Substitutions in a nanobody directed at an OsmC family protein

The starting design was a 113-residue nanobody (VHH) with no reliably predicted position on its target, an OsmC family protein from Pseudomonadota. Binding was never measured; all structures and outcomes described here were computed.

Target sequence: MQYRTGLSPYELVSAGLAACTVMTMRLYANRKGFPLERASTTVQHEKVPDMMPPDRFTRTIVLDGPLSDDQRARILAIADRCPVDLSLIRGSDVQTELLSASQAADPARLA

Starting design: QVQLVESGGGLVQPGRSLRLSCAASGYLGSFNYVAWYRQAPGKQRELVASIVTGVGTNYADSVKGRFTISRDNGKNTVYLQMNSLKPEDTAVYYCNVGAGLYWGQGTQVTVSS

Structure prediction before any mutation:
């Protein structure tokens, strides 16, 4: 029997950044009427020794279509507006609550 | 959450040079787009120069050959070298990072004899 280990947590974060980046570029190109036929983004993650913060996410972007150099530059610039990119750059407020099994099942807590 | 502070503006005679600096409070290397814009009295703000990582630089036709944009991610600073200044370059110059996300307060450049 062959078991699949699935994606690592950082691979899932990287997929989210890639998806957000493509959506941001697609929406922009559509709004401006730029002839973007296909966009793809691949994101790689690595831990960089002695770097703070230690996580490097590298986006590799391919834009297909009869785009001018100016249109390509504008589409690439808008990748900075991706909300997931911004969350990674600035950090996030992550709050944690511990519940007991009885607290988690209590309908009053779901109101 | 990036604050941008421009400096280096002033009053100069035509034909002289100025170097503008834009210091960022956050890590500038995370942004693909940096630019300088300017706004003269009574006019709309216009792009002067930009850098897009992986693509290169772009300049308004009115400044090509005279102005040079650069960035130093290690110092979190964007520069605009302005040579052969003309009275028509008189404006408030604004630093922009992230394709409209962050703007500085501006620095006045006045070119007058």

Residues are numbered sequentially along each chain rather than by an antibody scheme. Each step modified the current lead, initially the starting design, and was compared with it.

Swapping in N32H in CDR1 and G98D in CDR3 left the nanobody a weaker predicted binder. The pair introduced an imidazole ring and a negative charge. Neither design could be placed with confidence, so no contacts explained the difference.

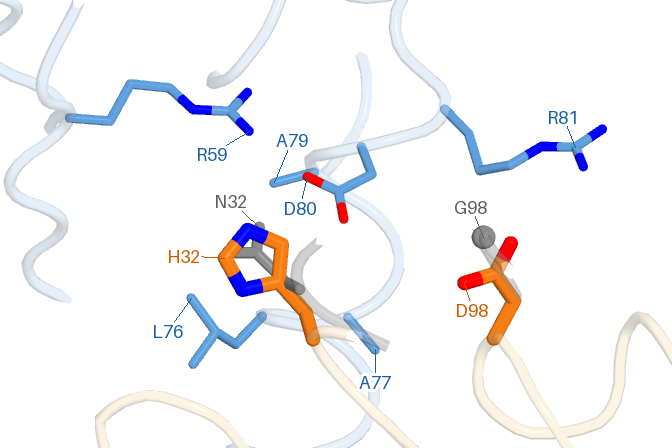
N32H and G98D near target L76, D80 and R81, with old side chains in gray, new ones in orange and target residues in blue. These views use one predicted model apiece and draw its polar contacts as dashes; some don't hold up in repeat predictions, and the text doesn't count them.

The CDR1 pair S30I and Y33E was likely a setback. A small hydroxyl gave way to a branched hydrocarbon and an aromatic ring to an acid. The binding position remained uncertain, and the starting design was retained.

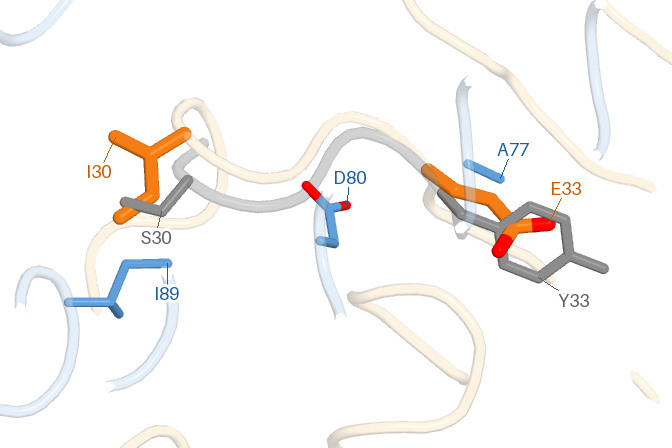
S30I and Y33E with target A77, D80 and I89.

Edited by S30N in CDR1 and A99V in CDR3, the nanobody was predicted to bind more strongly. A defined complex emerged on a helical part of the target. Binder N30 rested against target I89, while V99 packed against target A77 and I78 and formed a backbone hydrogen bond to R81. Valine's extra methyl groups may have suited that nonpolar patch, but neither substitution was tested alone. This design became the current lead.

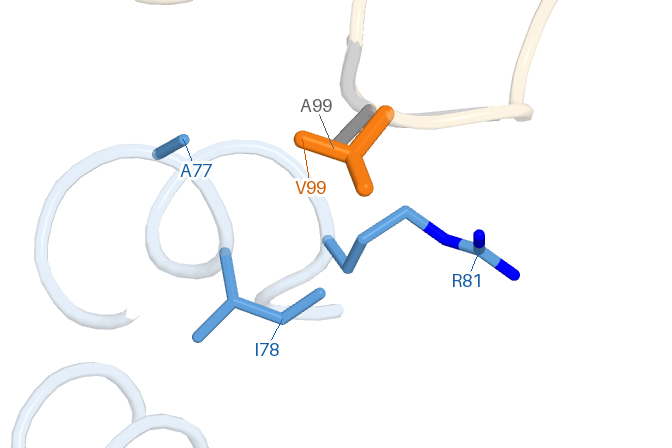
A99V with target A77, I78 and R81.

Against the current lead, V55I in CDR2 with G100Y in CDR3 gave weaker predicted binding. Binder V55 had contacted target A73, and G100 had only grazed target R81. With both side chains enlarged, the binding position became uncertain, and either substitution could have been responsible.

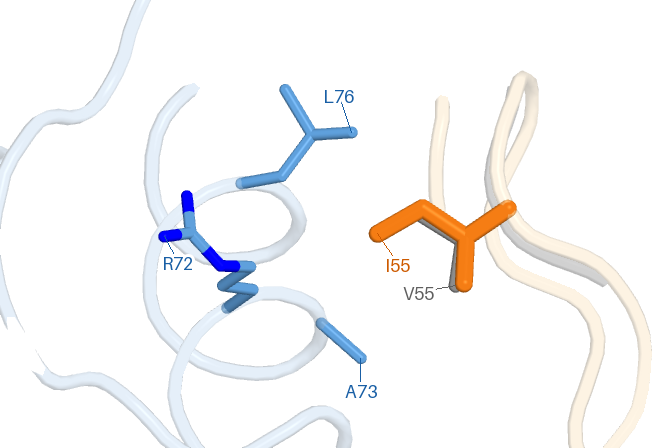
V55I with target R72, A73 and L76.

Here Y33N, alone in CDR1, lowered predicted binding sharply. Binder Y33 had packed against target A77 and formed a backbone hydrogen bond to D80, whereas the variant had no dependable placement. Asparagine offers the same backbone, which suggested that the tyrosine side chain itself helped to seat the loop.

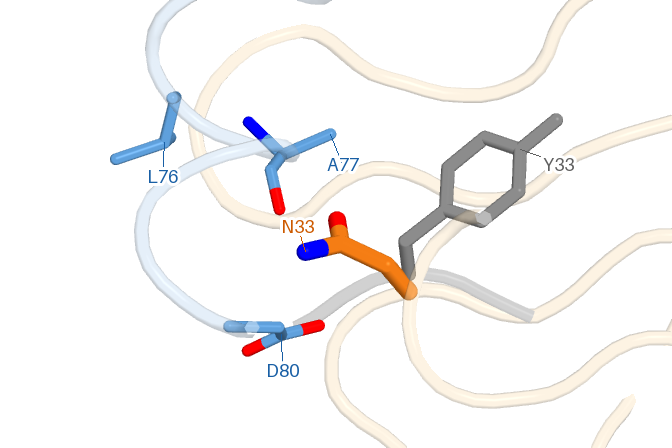
Y33N laid onto the earlier design's pose, with target L76, A77 and D80.

Owing to N30T and G100K, the modelled complex weakened. Binder N30 had lain against target I89 and G100 at the edge of R81, but the variant's position was unresolved. A lysine near that arginine could have been repelled, although its effect was not separated from that of the threonine.

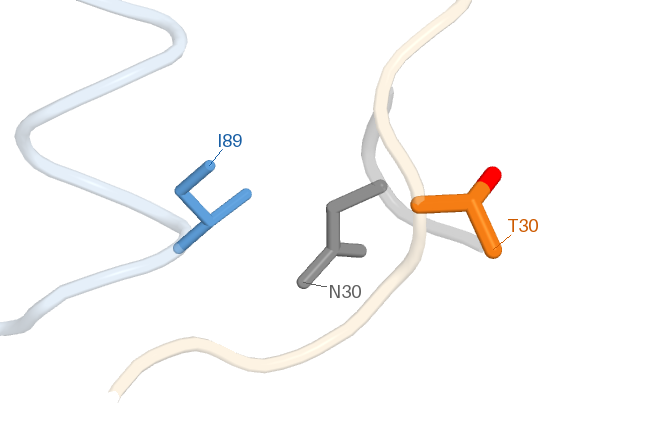
N30T with target I89.

Swapping in Y33T and the CDR2 substitution T53L produced a much weaker predicted binder, with no defined complex. Binder T53 had made only marginal contact with target L76. Losing the tyrosine that packed on target A77 was a plausible cause, given the Y33N result, though the leucine may have contributed.

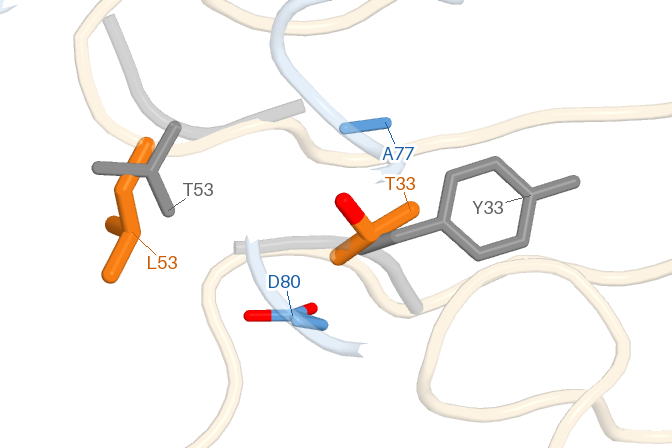
Y33T and T53L with target A77 and D80.

N32R was likely a change for the worse. Binder N32 had packed against target D80 and hydrogen-bonded to it, including through the backbone. Arginine might in principle pair with that acid, yet the variant could not be placed reliably. Its length, or its charge near target R59, may have been unsuitable.

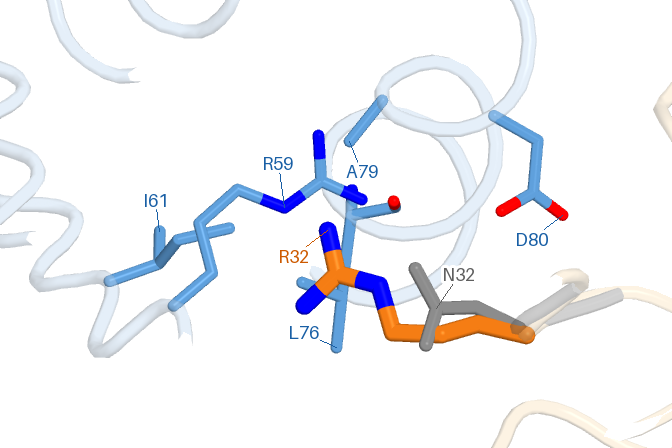
N32R laid onto the earlier design's pose, with target R59, L76 and D80.

With N30H in CDR1 and L101S in CDR3, the nanobody was expected to bind far less strongly. Binder N30 had contacted target I89, and L101 had packed against R81 and L86; no settled arrangement replaced these contacts. Serine lacks leucine's nonpolar surface, a possible cause that could not be distinguished from the histidine's effect.

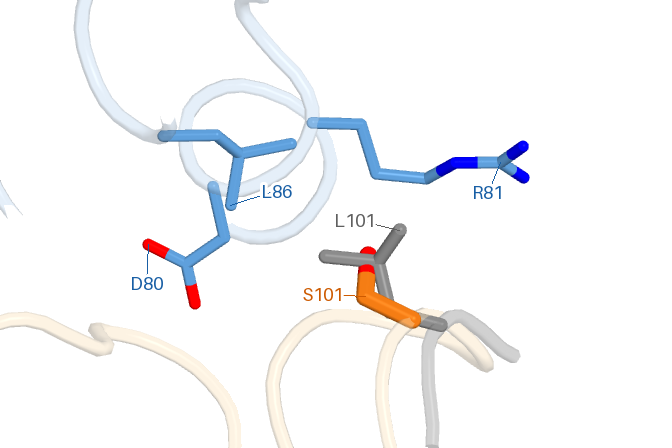
L101S with target D80, R81 and L86.

Relative to the current lead, F31L in CDR1 with V52I in CDR2 was far weaker in the prediction. Binder F31 had rested on target D80, and V52 on L76 and A77. Both replacements were hydrophobic, yet the binding position became uncertain, suggesting that shape mattered at one or both sites.

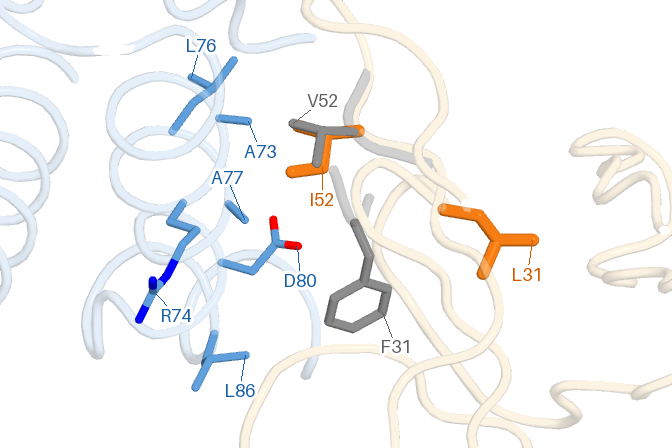
F31L and V52I laid onto the earlier design's pose, with target L76, A77 and D80.

Here F31K and V55F together reduced predicted binding. Lysine replaced the ring on target D80, and a bulky ring replaced the valine on target A73. No well-defined complex resulted, despite the opposite charges of lysine and D80, and the loss could not be assigned to either substitution.

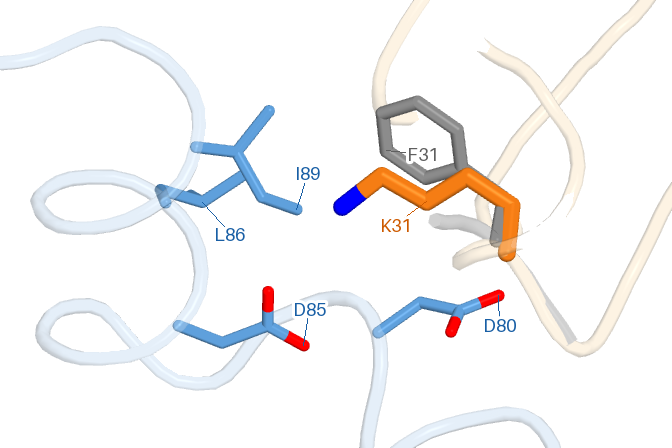
F31K with target D80, L86 and I89.

Owing to N32L, the modelled complex strengthened greatly. Binder L32 gave up asparagine's side-chain hydrogen bond to target D80, but kept the backbone bond and the packing there and also reached target L76. Leucine is close to asparagine in size, and burying it against another leucine was probably worth more than the lost polar contact. This design became the current lead, in which binder F31 also touched target I89.

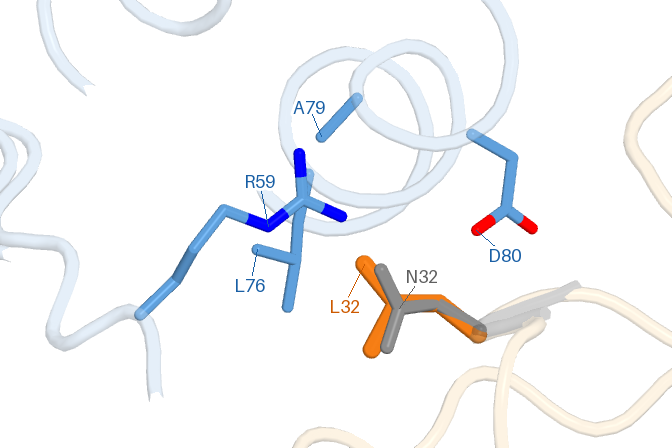
N32L with target R59, L76, A79 and D80.

Swapping in F31N and Y33H left a far weaker predicted binder. The complex remained defined, and binder H33 kept tyrosine's packing on target A77 and backbone bond to D80. Binder N31 still touched D80 but no longer reached target I89. That lost nonpolar contact may explain part of the decline, although the smaller ring at position 33 could also have mattered.

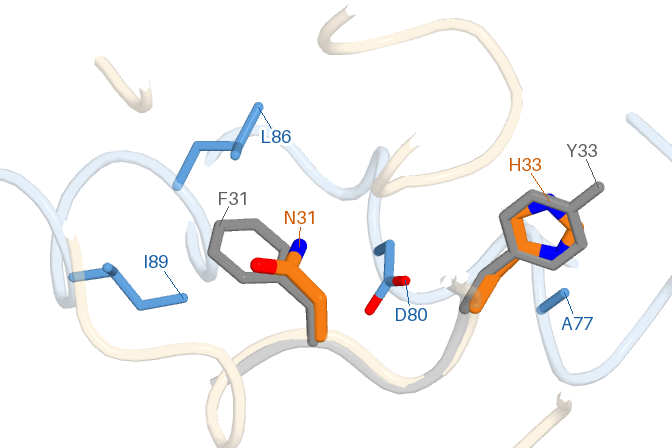
F31N and Y33H with target A77, D80 and I89.

F31M with L32P was likely a major setback. Binder F31 had contacted target D80 and I89, and L32 had contacted L76 and D80, whereas the variant's placement was uncertain. Proline restricts the backbone and has no amide hydrogen to donate, so it may have disrupted the bonding to D80. Removal of the neighboring ring was another possible cause.

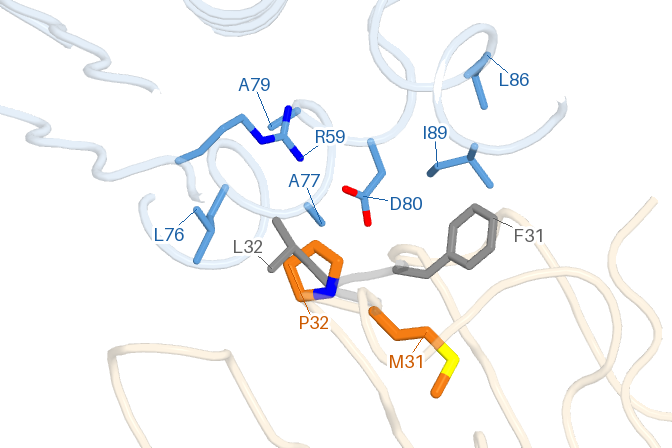
F31M and L32P with target L76, D80 and I89.

Edited by F31E alone, the nanobody was predicted to bind much less strongly and lost its defined position. The substitution removed the ring lying against target D80 and I89. Glutamate presumably suited neither, being repelled by the acid and too polar for the isoleucine.

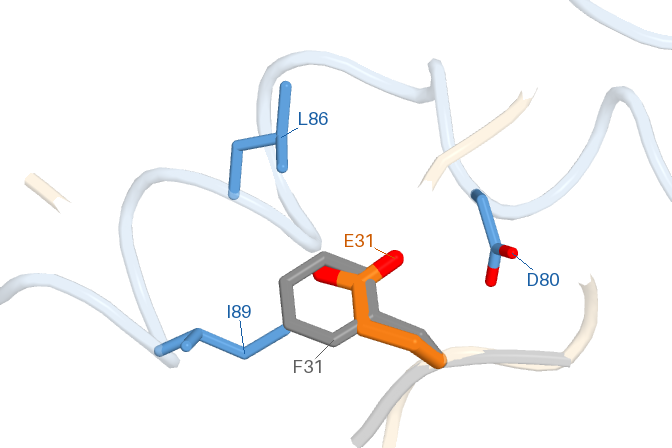
F31E laid onto the earlier design's pose, with target D80, L86 and I89.

Compared with the current lead, F31Y with V55I gave stronger predicted binding. Binder Y31 preserved the ring's contacts with target D80 and I89, while I55 extended valine's contact with A73 to include R72 and L76. The broader packing may have helped, but neither substitution was isolated. V55I had earlier appeared in a weaker design, so that outcome may have reflected G100Y or the different CDR1. This design became the current lead.

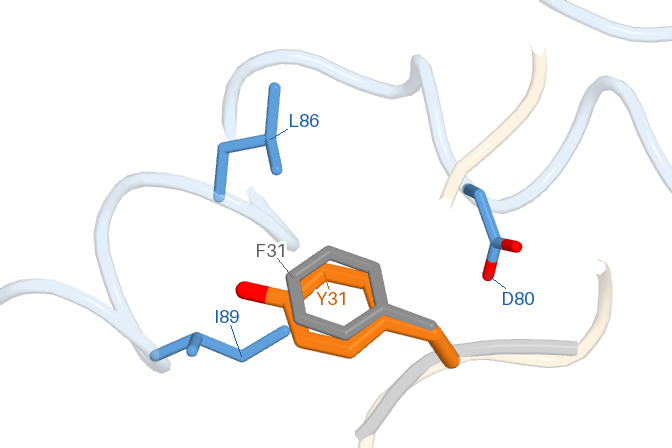
F31Y with target D80, L86 and I89.

Here N30F and Y31N lowered predicted binding steeply. Binder N30 and Y31 had both packed against target I89, and Y31 against D80 as well. The variant could not be positioned with confidence, so a ring at position 30 apparently did not compensate for removing the one at 31.

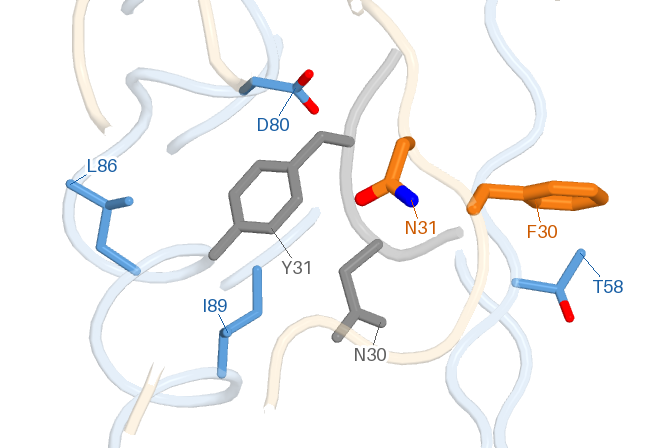
N30F and Y31N with target D80, L86 and I89.

The best design overall carried S30N, F31Y, N32L, V55I and A99V. Its predicted binding was far stronger than that of the starting design, and its interface was modelled with confidence.

Final design: QVQLVESGGGLVQPGRSLRLSCAASGYLGNYLYVAWYRQAPGKQRELVASIVTGIGTNYADSVKGRFTISRDNGKNTVYLQMNSLKPEDTAVYYCNVGVGLYWGQGTQVTVSS

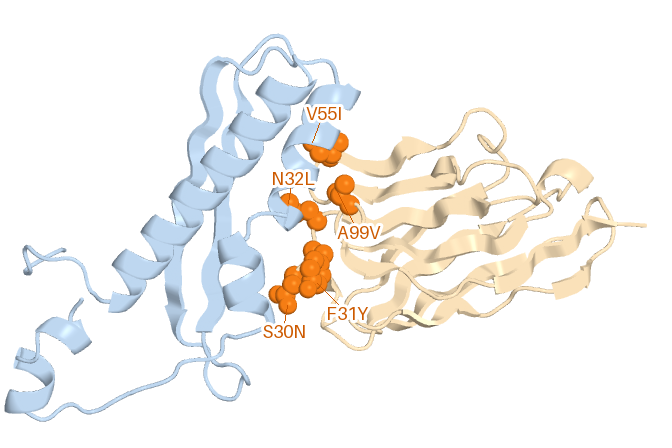
The final complex, with the target in pale blue, the binder in pale orange and side chains that differ from the start as orange spheres.

The predictions favored a binder that covered the target's helical surface from R72 to R90 with largely nonpolar side chains, while holding target D80 through backbone hydrogen bonds from binder positions 32 and 33. In CDR1 they favored leucine at 32 against target L76, the largest gain traced to one substitution, flanked by phenylalanine or tyrosine at 31 against D80 and I89 and tyrosine at 33 against A77. Asparagine at 30 also lay against I89. Aliphatic residues supplied most of the remaining interface: binder V52 and I55 on the target's R72 to A77 stretch, V99 on A77 and I78 with a backbone bond to R81, and L101 on R81 and L86. Binder Y102 hydrogen-bonded to target R90.

The clearest substitutions to avoid, each predicted to weaken binding on its own, were glutamate at 31, arginine at 32 and asparagine at 33. Proline at 32, serine at 101 and large residues at 100 also appeared in weaker designs, but only alongside other changes. Around target D80, the predictions favored aromatic and aliphatic packing with backbone hydrogen bonds over added charge of either sign.